# Redesigning a minibinder against SixA

An aspartate on a helix of the phosphohistidine phosphatase SixA, from Colwelliaceae, lies amid the site addressed by this 83-residue minibinder. All structures and binding outcomes here are computational estimates, and none has been measured.

Target sequence: MKIFIMRHGEAELQSESDMSRKLTQLGALEAEVMARWLTKKSVTVDAILVSPYVRTQQTAALMNEKLGGELSLQTLSMLTPSGSATDCHDYLDGTLSLERWENILIVSHMPLVSYLTAELSLERSTPVFATAAIAEIDYDVEQMKGNFLGIYTPDDFC

Starting binder: MSAEEILKKIDLEKAKELAKKQKEILAKAGKKKSPVIIYKSEKSPFNTVYRIRRDGVKVLDPNGLLAIIRPDGTVELKERAKQ

Initially, binder Arg51, Arg53 and Lys58 form salt bridges with that aspartate, target Asp90. The binder's strands cover target Tyr91, Gly94 and Leu98, while its Pro62 makes backbone hydrogen bonds with target Ser77 and Met78.

Each variant carries replacements in the binder and is compared with the reference, the best design so far.

## p.Val49Thr/p.Gln83Leu

What follows when strand residue 49 gains a hydroxyl and loop residue 83 becomes hydrophobic?

Prediction: The modelled interface deteriorates sharply, and no reliable bound arrangement emerges. In the reference, Val49 rests on target Tyr91 and Gly94, while Gln83 has no lasting contact. Burying a hydroxyl may be costly, though the replacements cannot be separated.

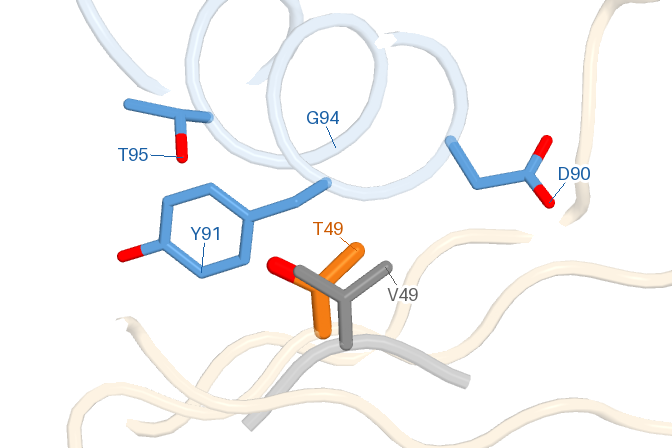
Replacement p.Val49Thr beside target Tyr91 and Gly94, with the old side chain gray, the new orange and target residues blue. Here and below, any dashes link polar atoms that lie close in one sampled model; only those that persist from model to model count as bonds in the text.

## p.Arg51Lys/p.Leu60Pro

How do lysine and proline fare in neighboring strands?

Prediction: The calculation strongly disfavors them and cannot place the binder with confidence. Arg51 normally pairs with target Asp90 and Asp93, and Leu60 lies against target Asp87 and Asp90. Lysine keeps the charge with different geometry, while proline may disrupt the strand.

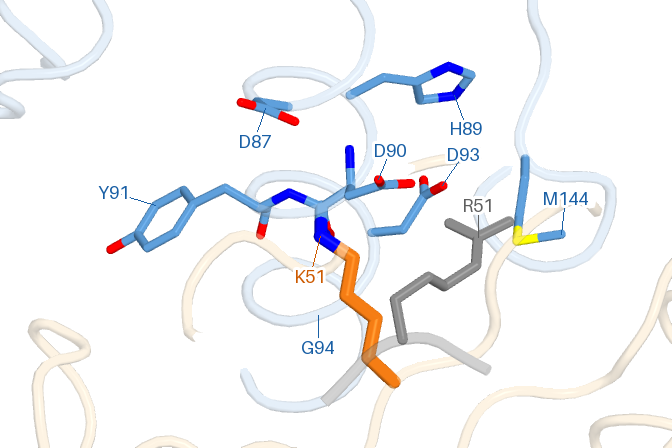
Replacement p.Arg51Lys near target Asp90 and Asp93.

## p.Arg53Leu/p.Leu65Ile

What if one strand loses an arginine while another exchanges leucine for its isomer?

Prediction: The modelled interface is about as good as before, so the reference stays. Position 53 gives up its salt bridge to target Asp90, while Ile65 settles against target Asp87, which leucine only grazed. Either the bridge is dispensable or the new packing offsets its loss.

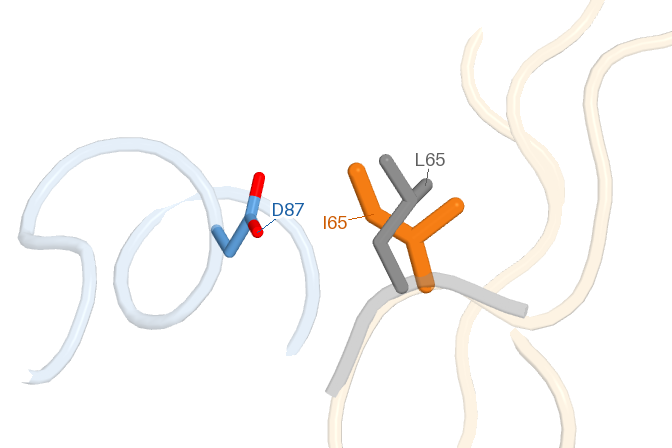
Replacement p.Leu65Ile beside target Asp87.

## p.Val49Ser/p.Arg53Ile

What do serine and isoleucine bring to the same strand?

Prediction: Predicted affinity falls steeply, leaving no trustworthy pose. Since losing Arg53 was tolerated in the previous variant, suspicion falls on Ser49, which offers less nonpolar surface than valine to target Tyr91 and Gly94.

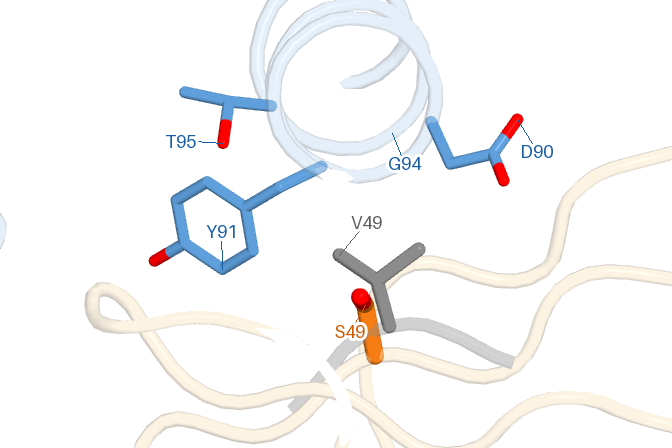
Replacement p.Val49Ser, overlaid on the reference's pose, near target Tyr91 and Gly94.

## p.Ile38Ala/p.Asn47Ile

What happens when a strand residue shrinks and a loop residue turns hydrophobic?

Prediction: The modelled interface improves greatly, and this variant becomes the reference. Ala38 still touches target Gly94 and Leu98. Where Asn47 only brushed target Tyr91, isoleucine lies against target Thr95 and Leu98, plausibly covering their nonpolar surfaces. Binder Lys33 also gains contacts with target His89 and Asp90, while Arg53 loses its bridge. Neither replacement can take sole credit.

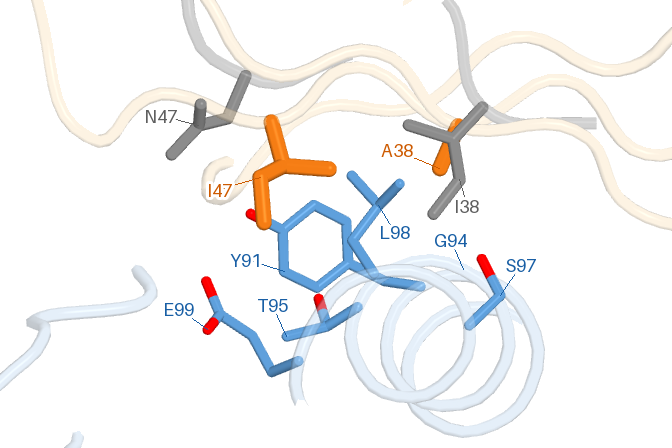
Replacements p.Ile38Ala/p.Asn47Ile near target Gly94, Thr95 and Leu98.

## p.Arg51Thr/p.Lys58His

How do shorter, largely uncharged side chains fare opposite the target's aspartates?

Prediction: They are expected to hurt. Thr51 touches target Asp90 but lacks arginine's salt bridges to it and Asp93. His58 loses lysine's bridges to target Asp87 and Asp90. Binder Arg53 pairs with Asp90 again, apparently without making up the difference.

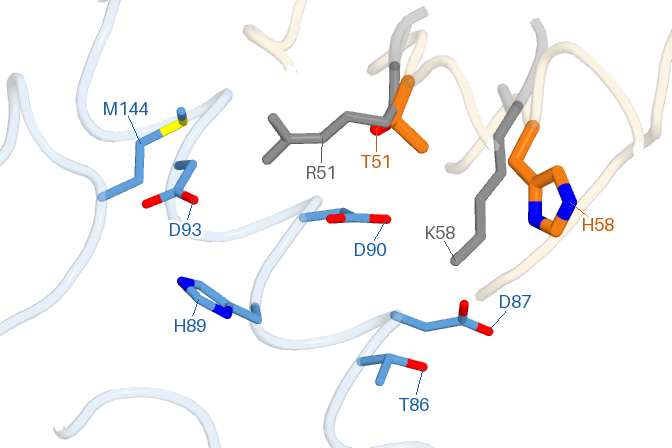
Replacements p.Arg51Thr/p.Lys58His near target Asp87, Asp90 and Asp93.

## p.Tyr39Glu/p.Leu60Phe

What comes of removing an aromatic ring at 39 and adding one at 60?

Prediction: The pair is computed to be highly unfavorable. Glu39, like tyrosine, scarcely reaches target Leu98. Phe60 keeps leucine's contacts and adds target Tyr91, but binder Lys58 loses its bridges to target Asp87 and Asp90, even as Arg53 regains Asp90. The ring may crowd the lysine aside.

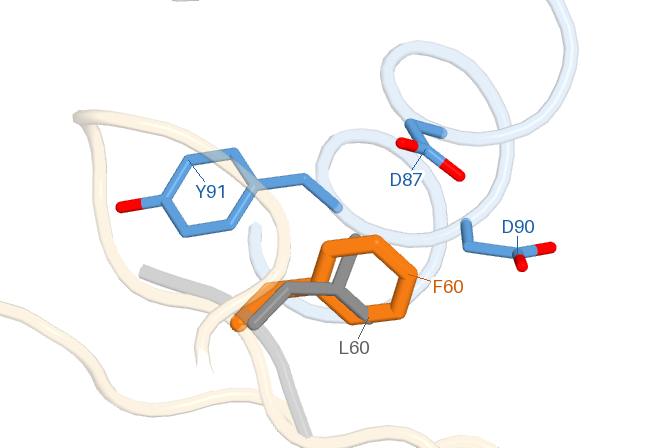
Replacement p.Leu60Phe beside target Asp87, Asp90 and Tyr91.

## p.Tyr39Glu/p.Ile47Leu

And if the same glutamate accompanies leucine at 47?

Prediction: Predicted affinity rises, and both replacements enter the reference. Leu47 retains target Thr95 and Leu98, Glu39 stays peripheral, and binder Lys33 loses its bridge to target Asp90. These contacts do not explain the gain. The result does suggest that Phe60 was the previous variant's main problem.

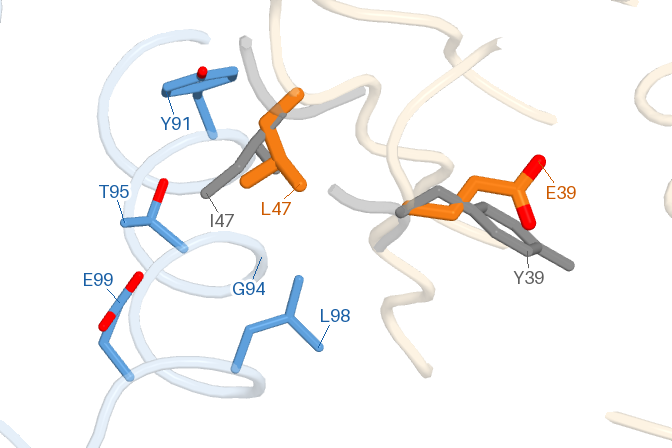
Replacements p.Tyr39Glu/p.Ile47Leu near target Thr95 and Leu98.

## p.Ala38Thr/p.Arg51Asp

What is the effect of enlarging residue 38 and reversing the charge at 51?

Prediction: The calculation disfavors this heavily. Asp51 puts negative charge beside target Asp90, where arginine formed a salt bridge, so repulsion is a likely contributor. Thr38 keeps target Gly94 but loses Leu98, and the binder's contacts with target Met144 disappear. Binder Arg53 now pairs with target Asp90 and Asp93, without rescuing the variant.

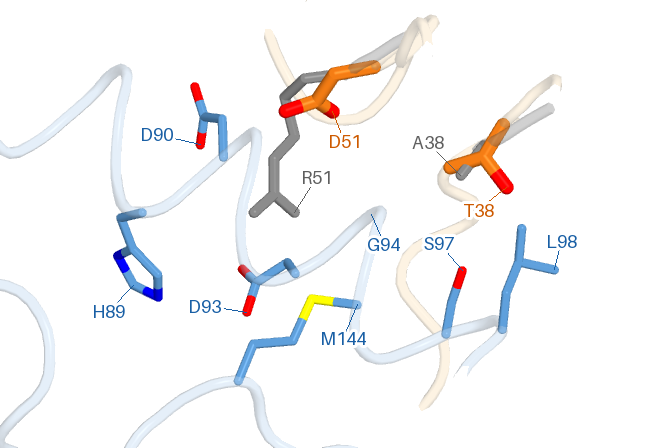
Replacements p.Ala38Thr/p.Arg51Asp near target Asp90, Gly94 and Leu98.

## p.Leu47Phe/p.Leu65Asn

How does the site respond to an aromatic residue at 47 and a polar one at 65?

Prediction: The modelled interface deteriorates badly. Phe47 adds target Tyr91 and Glu99 to leucine's contacts, while Asn65 loses a faint touch on target Asp87. Binder Arg51 also stops packing against target Asp93. The ring may shift the binder, or asparagine may unsettle its fold; broader contact is no guarantee of a better interface.

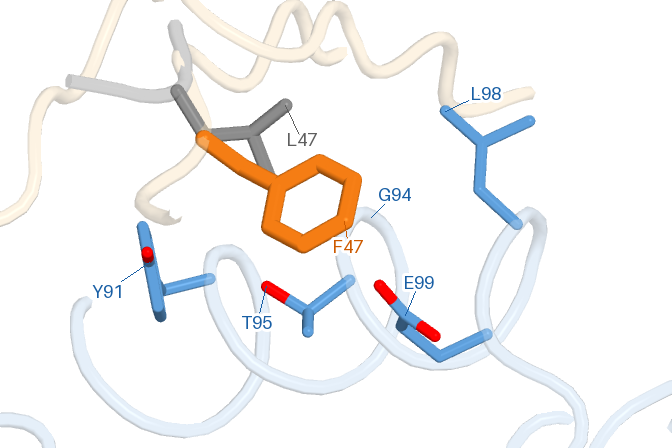
Replacement p.Leu47Phe among target Tyr91, Thr95, Leu98 and Glu99.

## p.Lys31Arg/p.Lys33Arg

Does it matter whether these loop positions carry lysine or arginine?

Prediction: Predicted affinity barely moves, and the reference stands. Position 31 has no stable target contact either way. Arg33 keeps lysine's contacts with target His89 and Met144 and adds salt bridges to Asp90, Asp93 and Glu119, though it also approaches the target's positively charged Lys145.

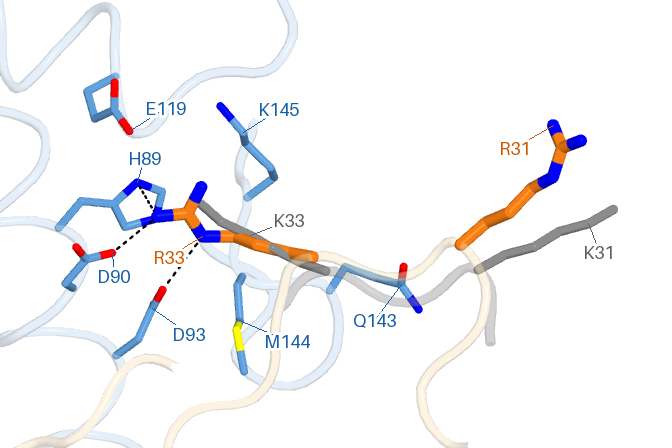
Replacements p.Lys31Arg/p.Lys33Arg, with target His89, Asp90, Asp93, Glu119 and Lys145.

## p.Lys33Arg/p.Arg54Asn

What if Arg33 is paired with asparagine at loop position 54?

Prediction: The calculation is again indifferent. Neither residue at 54 engages the target steadily. Arg33 forms the same bridges without the close approach to target Lys145, so that repulsion is unlikely to explain the lack of gain. Exposed salt bridges may simply contribute little.

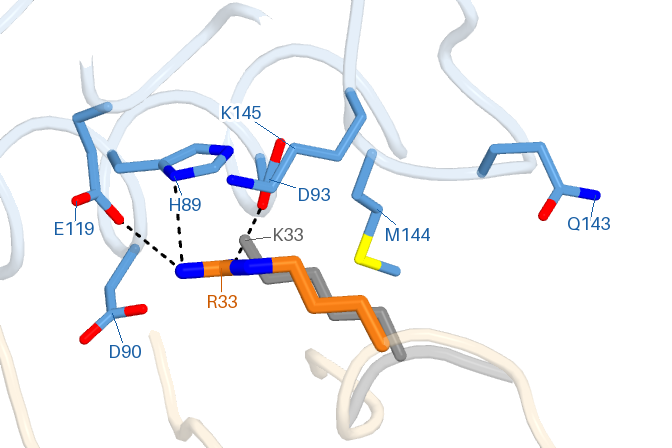
Replacement p.Lys33Arg near target Asp90, Asp93 and Glu119.

## p.Lys33Arg/p.Leu47Asn

How does Arg33 fare with the original asparagine restored at 47?

Prediction: Predicted affinity falls. Asn47 hydrogen-bonds to target Thr95 and, through a backbone interaction, Tyr91, but loses leucine's packing on Thr95 and Leu98. Because Arg33 appears neutral elsewhere, the lost hydrophobic contact is the likely cause.

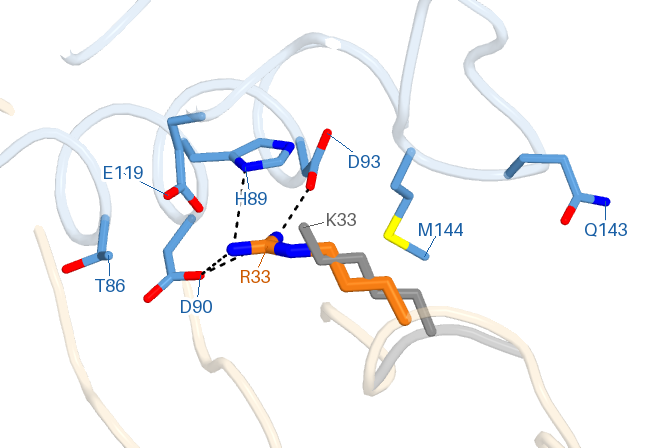
Replacement p.Lys33Arg near target His89, Asp90 and Met144.

## p.Leu47Met/p.Leu60Glu

What happens when these interface leucines become methionine and glutamate?

Prediction: The pair is expected to hurt severely, and no dependable pose is found. Methionine could plausibly still cover target Thr95 and Leu98. Glutamate would put negative charge against target Asp87 and Asp90, making it the stronger suspect.

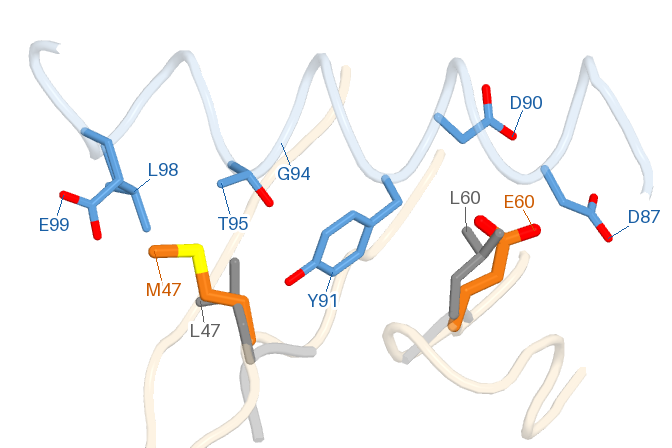
Replacements p.Leu47Met/p.Leu60Glu, with target Asp87, Asp90, Thr95 and Leu98.

## p.Val49Ala/p.Pro62Ala

What does trimming a strand valine and a loop proline to alanine do?

Prediction: The change is computed to be unfavorable. Ala49 keeps target Tyr91 but loses Gly94. Ala62 preserves the backbone bonds to target Ser77 and Met78 and the contact with Leu76, but loses Tyr91. Thinner packing at either position could account for the decline.

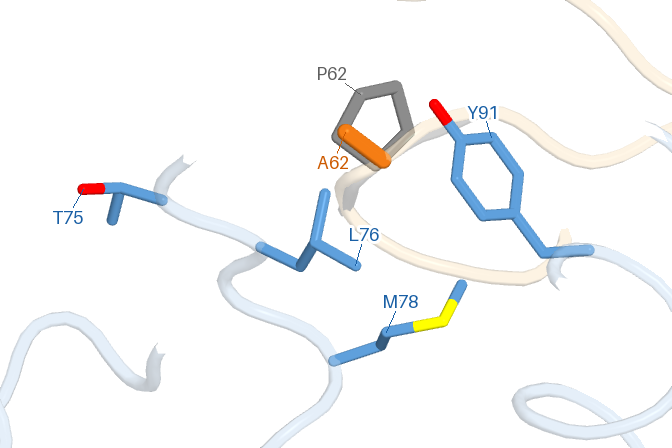
Replacement p.Pro62Ala near target Leu76, Met78 and Tyr91.

## What SixA wants from a binder

The best design carries p.Ile38Ala/p.Tyr39Glu/p.Asn47Leu. Its interface is confidently modelled, and its predicted affinity is far above that of the starting binder.

Final binder: MSAEEILKKIDLEKAKELAKKQKEILAKAGKKKSPVIAEKSEKSPFLTVYRIRRDGVKVLDPNGLLAIIRPDGTVELKERAKQ

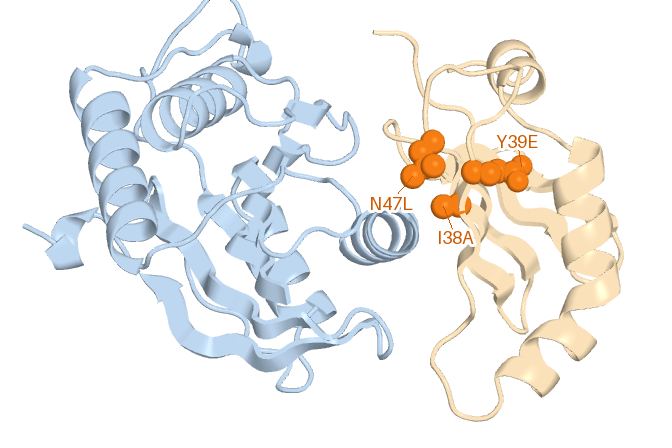
The final complex, with the target pale blue, the binder pale orange and side chains that differ from the start as orange spheres.

The predictions favor compact nonpolar side chains over target Tyr91, Gly94, Thr95 and Leu98: leucine at binder position 47 and valine at 49, with alanine sufficient at 38. Opposite target Asp87, Asp90 and Asp93, they favor keeping the positive charges of Arg51 and Lys58, with Leu60 alongside. Binder Pro62 and Asn63 meet the target loop around Ser77, while Lys33 and Val36 reach target Met144.

Extra salt bridges from position 33 bring no computed benefit. The calculation disfavors variants with acidic residues at 51 or 60, phenylalanine at 47 or 60, proline at 60, asparagine at 47, or a polar or smaller residue at 49, although each was tested alongside another replacement.